# Fitting a minibinder to streptothricin hydrolase

A proline sits on the surface of streptothricin hydrolase where a loop gives way to a helix, its nonpolar ring surrounded by glycines and polar side chains. A 73-residue minibinder lays two helices across this site.

Target sequence: MKRGLIVIDVQNDYFKGGSMELVAMDKAASNCKRLLNAFRTEQAPLFYIQHISTQDHPTFFAPNTPGCRIHNSIQPQEREVVLIKHYPNSFRETDLNAHLQKAGVEEVVVCGAMSQMCVDSTTRAAFDLGYKCHVISDACATKDLEFDGQLVKASEVQAAFMAALRAPFAQISSTDQFLDNQ

Starting binder: NPEVERLKRRLARHIAEFAEYLKEALAAYEEIVKKTGSPNSPEAKKLLKTILKQLKNAVRVFKQMLEEIRAAQ

Predicted starting complex, target first:
């Protein structure tokens, strides 16, 4: 089964000093780098997704700012595909599906941020399009959420969304589990 | 040194891009102050805070890029 890696929104604003710092983003990015290296070694398809906000006066991922640039630790190589999106779903108004089909991808391997937003929406969209999905949980990151005054810690957000995706949308693995099964 | 020239071009491009951000953001700030008659509205304060945060981040990044150029020489 041909696998393609999708690296979602690993951009400067999610890191320390950015406008929307996530919990343990450096660790997640380190695991994204491990996945990138494995896919490059196998010459397997990989795709970067870069979010650029089209909102008026965006507070993060603003166009023409350092915040919207892909983080230096996982820089794309010159020939690697980078697709710009403006919505959480990486397929919406992008060429991602066309790229996956041209490369013959049957299983998408998903990593990046945020676990409850772009990772979740992209995974569910890929499932609905007929792809087998595999989310690499420790290569994803999120932040604390709040609803009606209730704080939900990032670790709880992560667990809840991985649990929800696991049946039936995606297989969930750690980076080590995924790389050990290659 | 081709690597140094590449890094310098990248820095110049990033500076030019950020200058465009500042121009547009400052113009938007001035419009909000004009519409509300005050720099103290929640909208004006929020945009100014965003602009200042972006400037702080950009300066930090440009310093890192300058260090990278220096190290490549």
């Amino acid at each position: 089964m041909k696998r393609g890696l999708i690296v979602i929104d690993v951009q400067n604003d999610y890191f320390k000093g950015g406008s929307m710092e996530l919990v343990a983003m450096d660790k997640a990015a380190s695991n994204c780098k491990r996945l990138l290296n494995a896919f490059r070694t196998e010459q397997a398809p990989l795709f970067y997704i870069q979010h650029i906000s089209t909102q008026d006066h965006p507070t993060f991922f603003a166009p023409n700012t350092p915040g919207c640039r892909i983080h230096n630790s996982i820089q794309p190589q010159e020939r690697e595909v980078v697709l710009i999106k403006h919505y959480p779903n990486s397929f919406r108004e992008t060429d991602l599906n066309a790229h996956l089909q041209k490369a013959g991808v049957e299983e998408v391997v998903v990593c990046g941020a945020m676990s409850q937003m772009c990772v979740d929406s992209t995974t569910r969209a890929a499932f609905d399009l007929g792809y087998k999905c595999h989310v690499i949980s420790d290569a994803c990151a999120t932040k604390d959420l709040e609803f009606d005054g209730q704080l939900v810690k990032a670790s709880e957000v992560q667990a809840a969304f991985m649990a929800a995706l696991r049946a039936p949308f995606a297989q969930i693995s750690s980076t080590d589990q995924f790389l050990d099964n290659q | 040194n081709p690597e140094v020239e590449r890094l310098k071009r990248r820095l110049a491009r990033h500076i030019a891009e950020f200058a465009e951000y500042l121009k547009e953001a400052l113009a938007a700030y001035e419009e909000i102050v004009k519409k509300t008659g005050s720099p103290n509205s929640p909208e004006a304060k929020k945009l100014l805070k965003t602009i200042l945060k972006q400037l702080k981040n950009a300066v930090r990044v440009f310093k890192q890029m300058l260090e990278e150029i220096r190290a490549a020489q």

All structures here are computed, so read every effect on binding as a prediction rather than a measurement. Each mutant is made from the best design so far and compared with it.

## Helix 2 and the target's loops

Does the binder mutation Q54→H increase binding, decrease it or leave it unchanged? Predicted binding decreases. The glutamine, on helix 2, rests against target T65, while the histidine mutant has no reliable placement on the target. A rigid ring may fit this spot poorly.

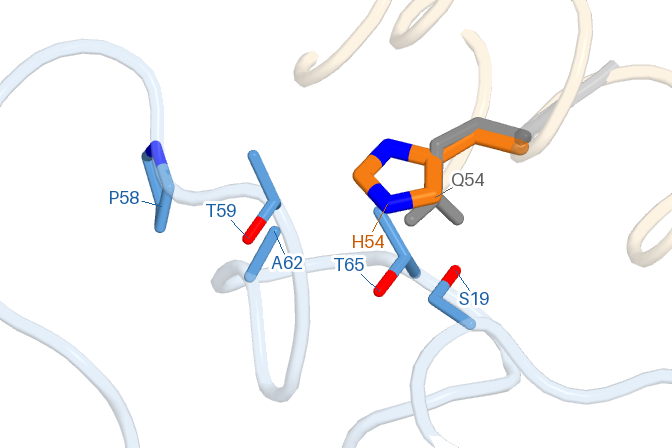
Q54→H overlaid on the earlier pose, with the old side chain gray, the new one orange and target residues, including S19 and T65, blue. In every panel, a dashed line is a polar contact in that particular model; the text counts only contacts that most of the models share.

Does N57→R make the binder hold on better? No, it is predicted to bind worse. The asparagine only grazes target D13, G17 and S19. Arginine offers more reach and a positive charge, but the resulting complex is too uncertain to show what goes amiss.

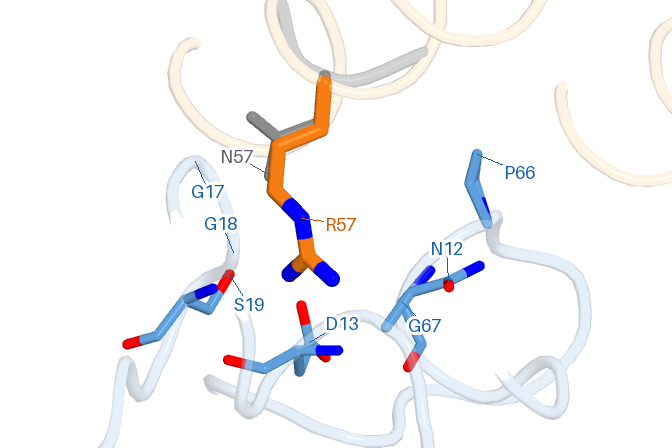
N57→R overlaid on the earlier pose, near target D13, G17 and S19.

## Helix 1 along target N64 to R69

Is F18→K a gain, a loss or a wash? A predicted loss. Binder F18, on helix 1, lies against target T65 and P66, and the lysine mutant finds no convincing fit. A charged group is probably a poor substitute beside a threonine methyl and a proline ring.

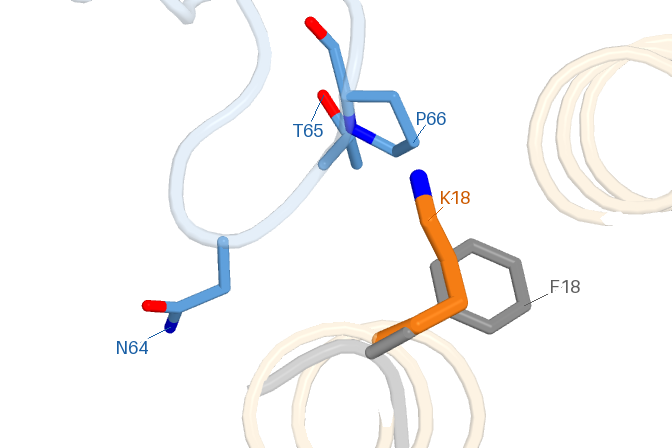
F18→K overlaid on the earlier pose, beside target N64, T65 and P66.

Which way does E17→R move binding? Down, in the prediction. Binder E17 touches target N64 and forms a salt bridge with target R69. With arginine the docking becomes uncertain, plausibly because attraction between opposite charges turns into repulsion.

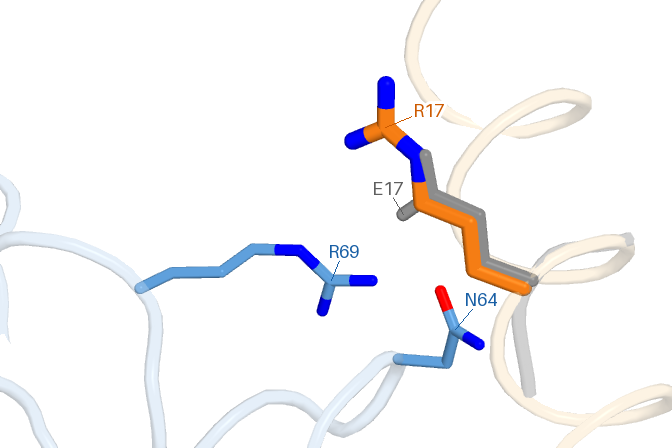
E17→R overlaid on the earlier pose, with target N64 and R69.

Does F18→L improve binding? No, modelled binding weakens. Leucine keeps the position hydrophobic, yet no dependable arrangement replaces the ring's contact with target T65 and P66. This suggests that the size or flat shape of phenylalanine matters too.

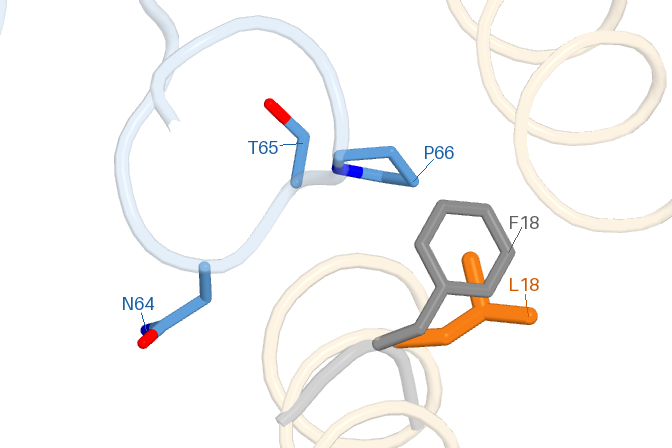
F18→L overlaid on the earlier pose, beside target N64, T65 and P66.

Gain, loss or wash for E17→I? A computed loss. Isoleucine cannot reproduce glutamate's salt bridge to target R69, and the mutant's position is unclear. Simply removing the negative charge may be enough to hurt.

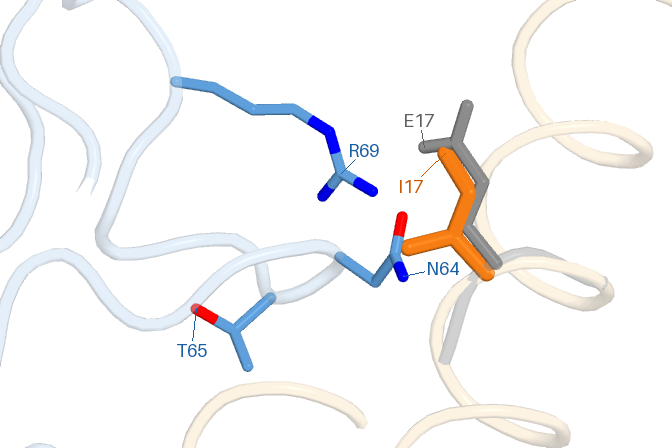
E17→I overlaid on the earlier pose, with target N64, T65 and R69.

Is binding higher, lower or unchanged with E17→W? It is predicted to be lower, again without a trustworthy complex. Tryptophan's broad surface apparently cannot make up for the lost pairing with target R69, so glutamate stays.

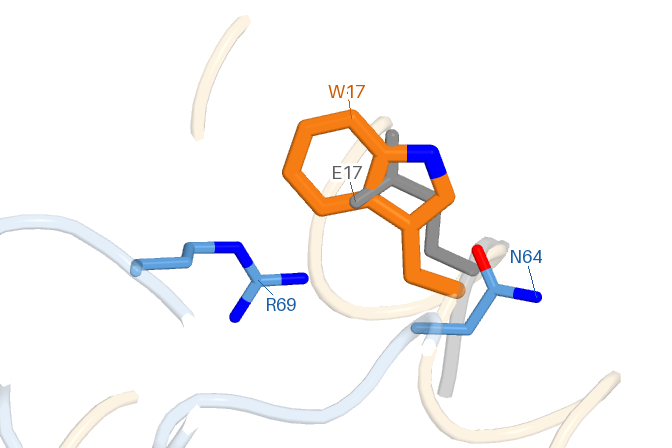
E17→W overlaid on the earlier pose, with target N64 and R69.

Does Y21→F tighten binding? No, it is expected to loosen it. Binder Y21 leans on target N64 and T65, and removing just its hydroxyl leaves the placement in doubt. That polar tip may suit these polar neighbours, although no hydrogen bond is seen. The starting binder remains the best design so far.

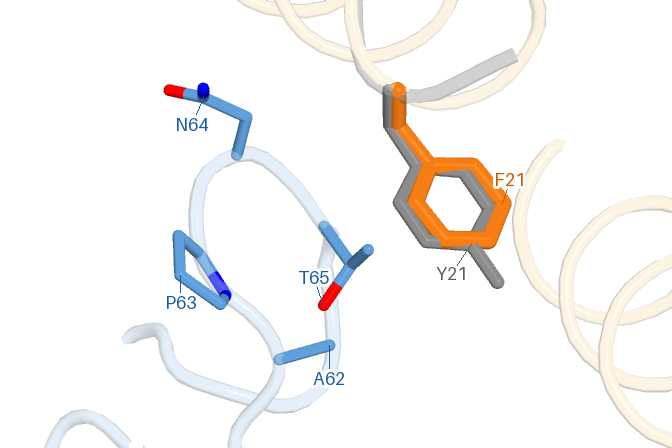
Y21→F overlaid on the earlier pose, along target A62 to T65.

## Helix 2 between target N12 and G67

Is N57→F a gain, a loss or a wash? A predicted gain. Where asparagine skims target D13, G17 and S19, phenylalanine settles against target N12, G18 and G67. Glycines leave their backbone accessible, which probably gives a flat, uncharged ring a surface that suits it better than it suits arginine. F57 is carried forward.

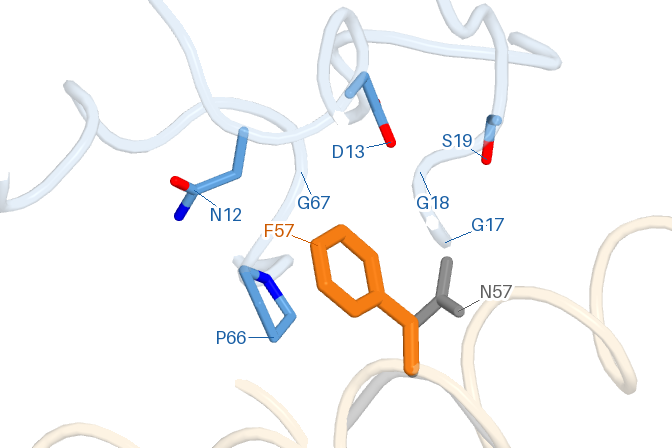
N57→F among target N12, G18, G67 and their neighbours.

What does Q54→N do to binding? Predicted binding increases. In the design carrying F57, binder Q54 touches target T65 and hydrogen-bonds to target S19. Asparagine keeps the T65 contact and loses that bond, while binder I32 gains contact with target H57 and binder K53 with target S19. The shorter amide may let the helices settle more favorably, so a lost hydrogen bond need not be a net cost. N54 is kept.

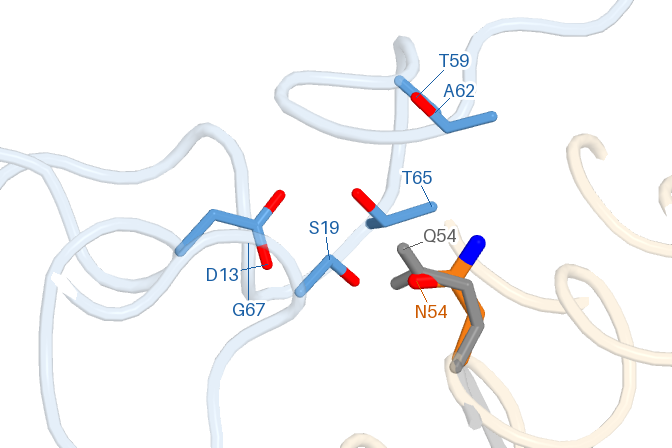
Q54→N with nearby target residues, including S19 and T65.

## On and off the binding face

Does E30→A help the binder bind? No, predicted binding stays about the same. Neither glutamate nor alanine makes lasting contact with the target from this helix 1 position, and E30 is retained.

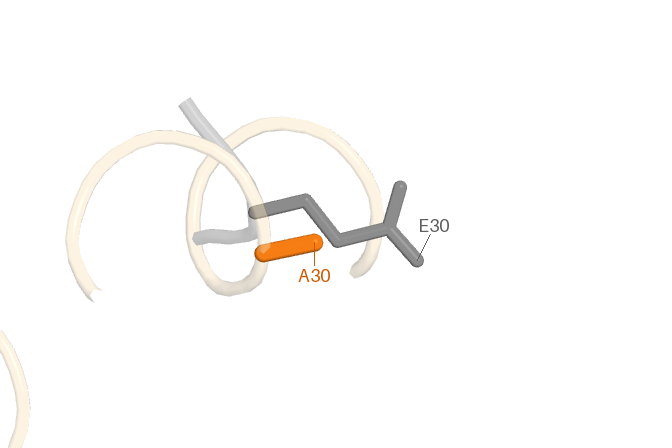
E30→A, with no target residue close enough to draw.

Gain, loss or wash for F18→S? A large predicted loss. In the best design so far, binder F18 rests on target T65, whereas the serine mutant cannot be placed reliably. A small polar side chain likely leaves the ring's space unfilled. Like lysine and leucine, it lacks a broad aromatic face.

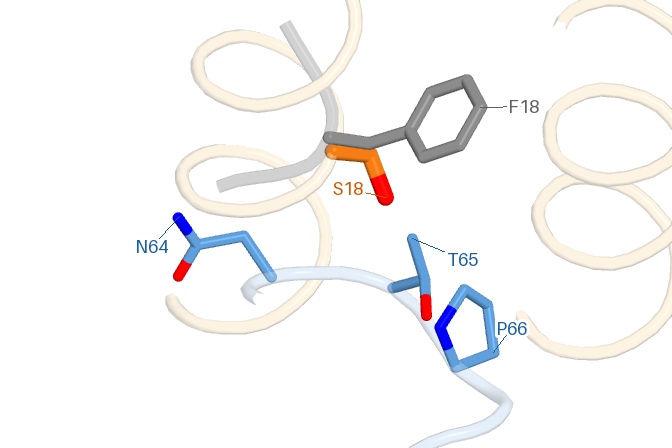
F18→S beside target N64, T65 and P66.

Does binding rise, fall or hold with M65→E? It rises in the prediction. Neither residue at this position on binder helix 2 touches the target consistently, so the contacts do not explain the improvement. E65 joins F57 and N54 in the best design so far.

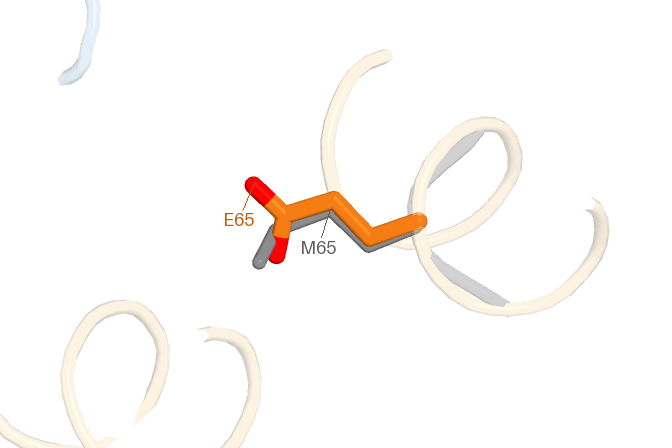
M65→E, with no target residue close enough to draw.

## Around target T65 and P66

Does Y21→F improve binding in this newer background? No, it is again predicted to bind worse. This time the phenylalanine keeps tyrosine's contacts with target N64 and T65 and also reaches target A62. Those contacts do not account for the decline, but both backgrounds favor keeping the hydroxyl.

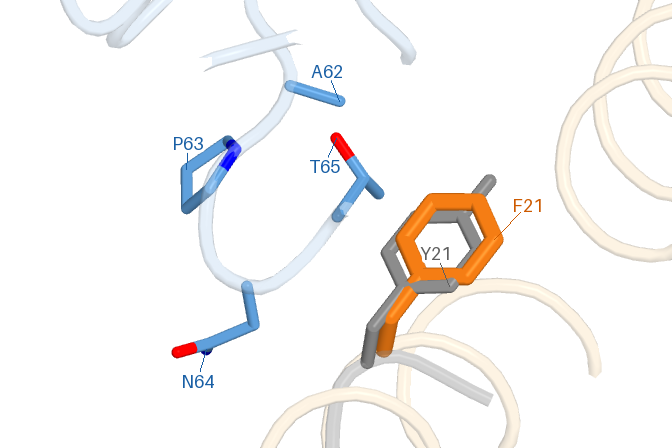
Y21→F along target A62, P63, N64 and T65.

Is the reversal F57→N a gain, a loss or a wash? A computed loss. The ring now covers target N12, G18, P66 and G67, and asparagine trades that for a hydrogen bond to the backbone of target G17. Broad packing appears to be worth more here, and F57 stays.

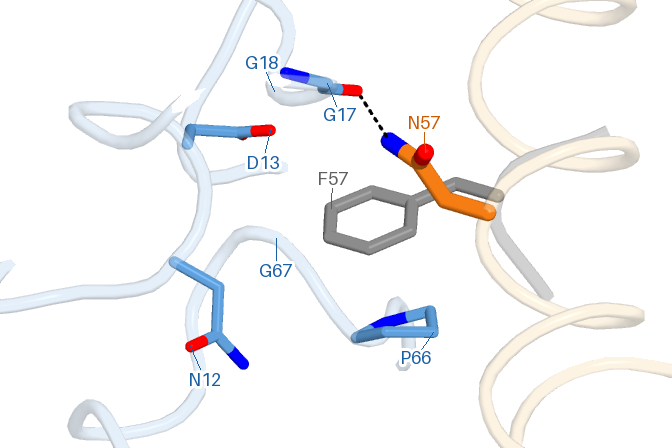
F57→N near target N12, G17, G18, P66 and G67.

Does A58→Y raise binding, lower it or leave it alone? Predicted binding drops sharply. Binder A58, on helix 2, tucks its methyl group against target P66, and the tyrosine mutant has no well-defined fit. There is probably too little room for the ring.

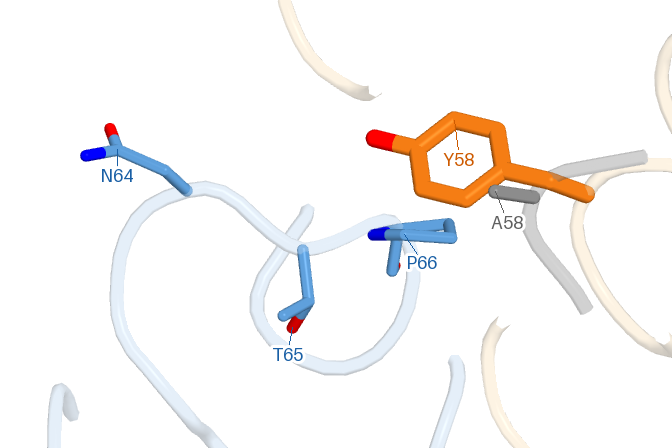
A58→Y beside target N64, T65 and P66.

## The whole interface

The best design overall combines N57→F, Q54→N and M65→E. It is predicted to bind far better than the starting binder, and its interface is modelled with confidence.

Final binder: NPEVERLKRRLARHIAEFAEYLKEALAAYEEIVKKTGSPNSPEAKKLLKTILKNLKFAVRVFKQELEEIRAAQ

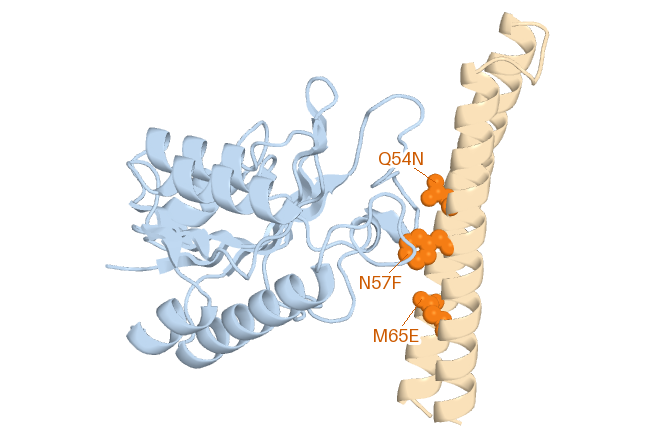
The final complex, with the target pale blue, the binder pale orange and the side chains changed from the start as orange spheres.

On binder helix 1, the predictions favor glutamate at 17 to pair with target R69, phenylalanine at 18 against target T65, and tyrosine at 21 along target N64 and T65. On helix 2, they favor a short amide at 54, an aromatic ring at 57 over the target's glycines, and a small residue at 58 against target P66. Glutamate at binder position 65 is also preferred, for reasons that remain unclear.

Other contacts complete the modelled interface but go untested: binder H14 meets target R69, binder I32 and L47 meet target H57, binder K53 meets target S19, binder V61 meets target P66, and binder R60 hydrogen-bonds to the backbone of target G17.

The predictions argue against giving up the binder's negative charge at 17, its rings at 18 and 57 or its hydroxyl at 21, and against placing histidine at 54, arginine at 57 or a side chain as bulky as tyrosine at 58.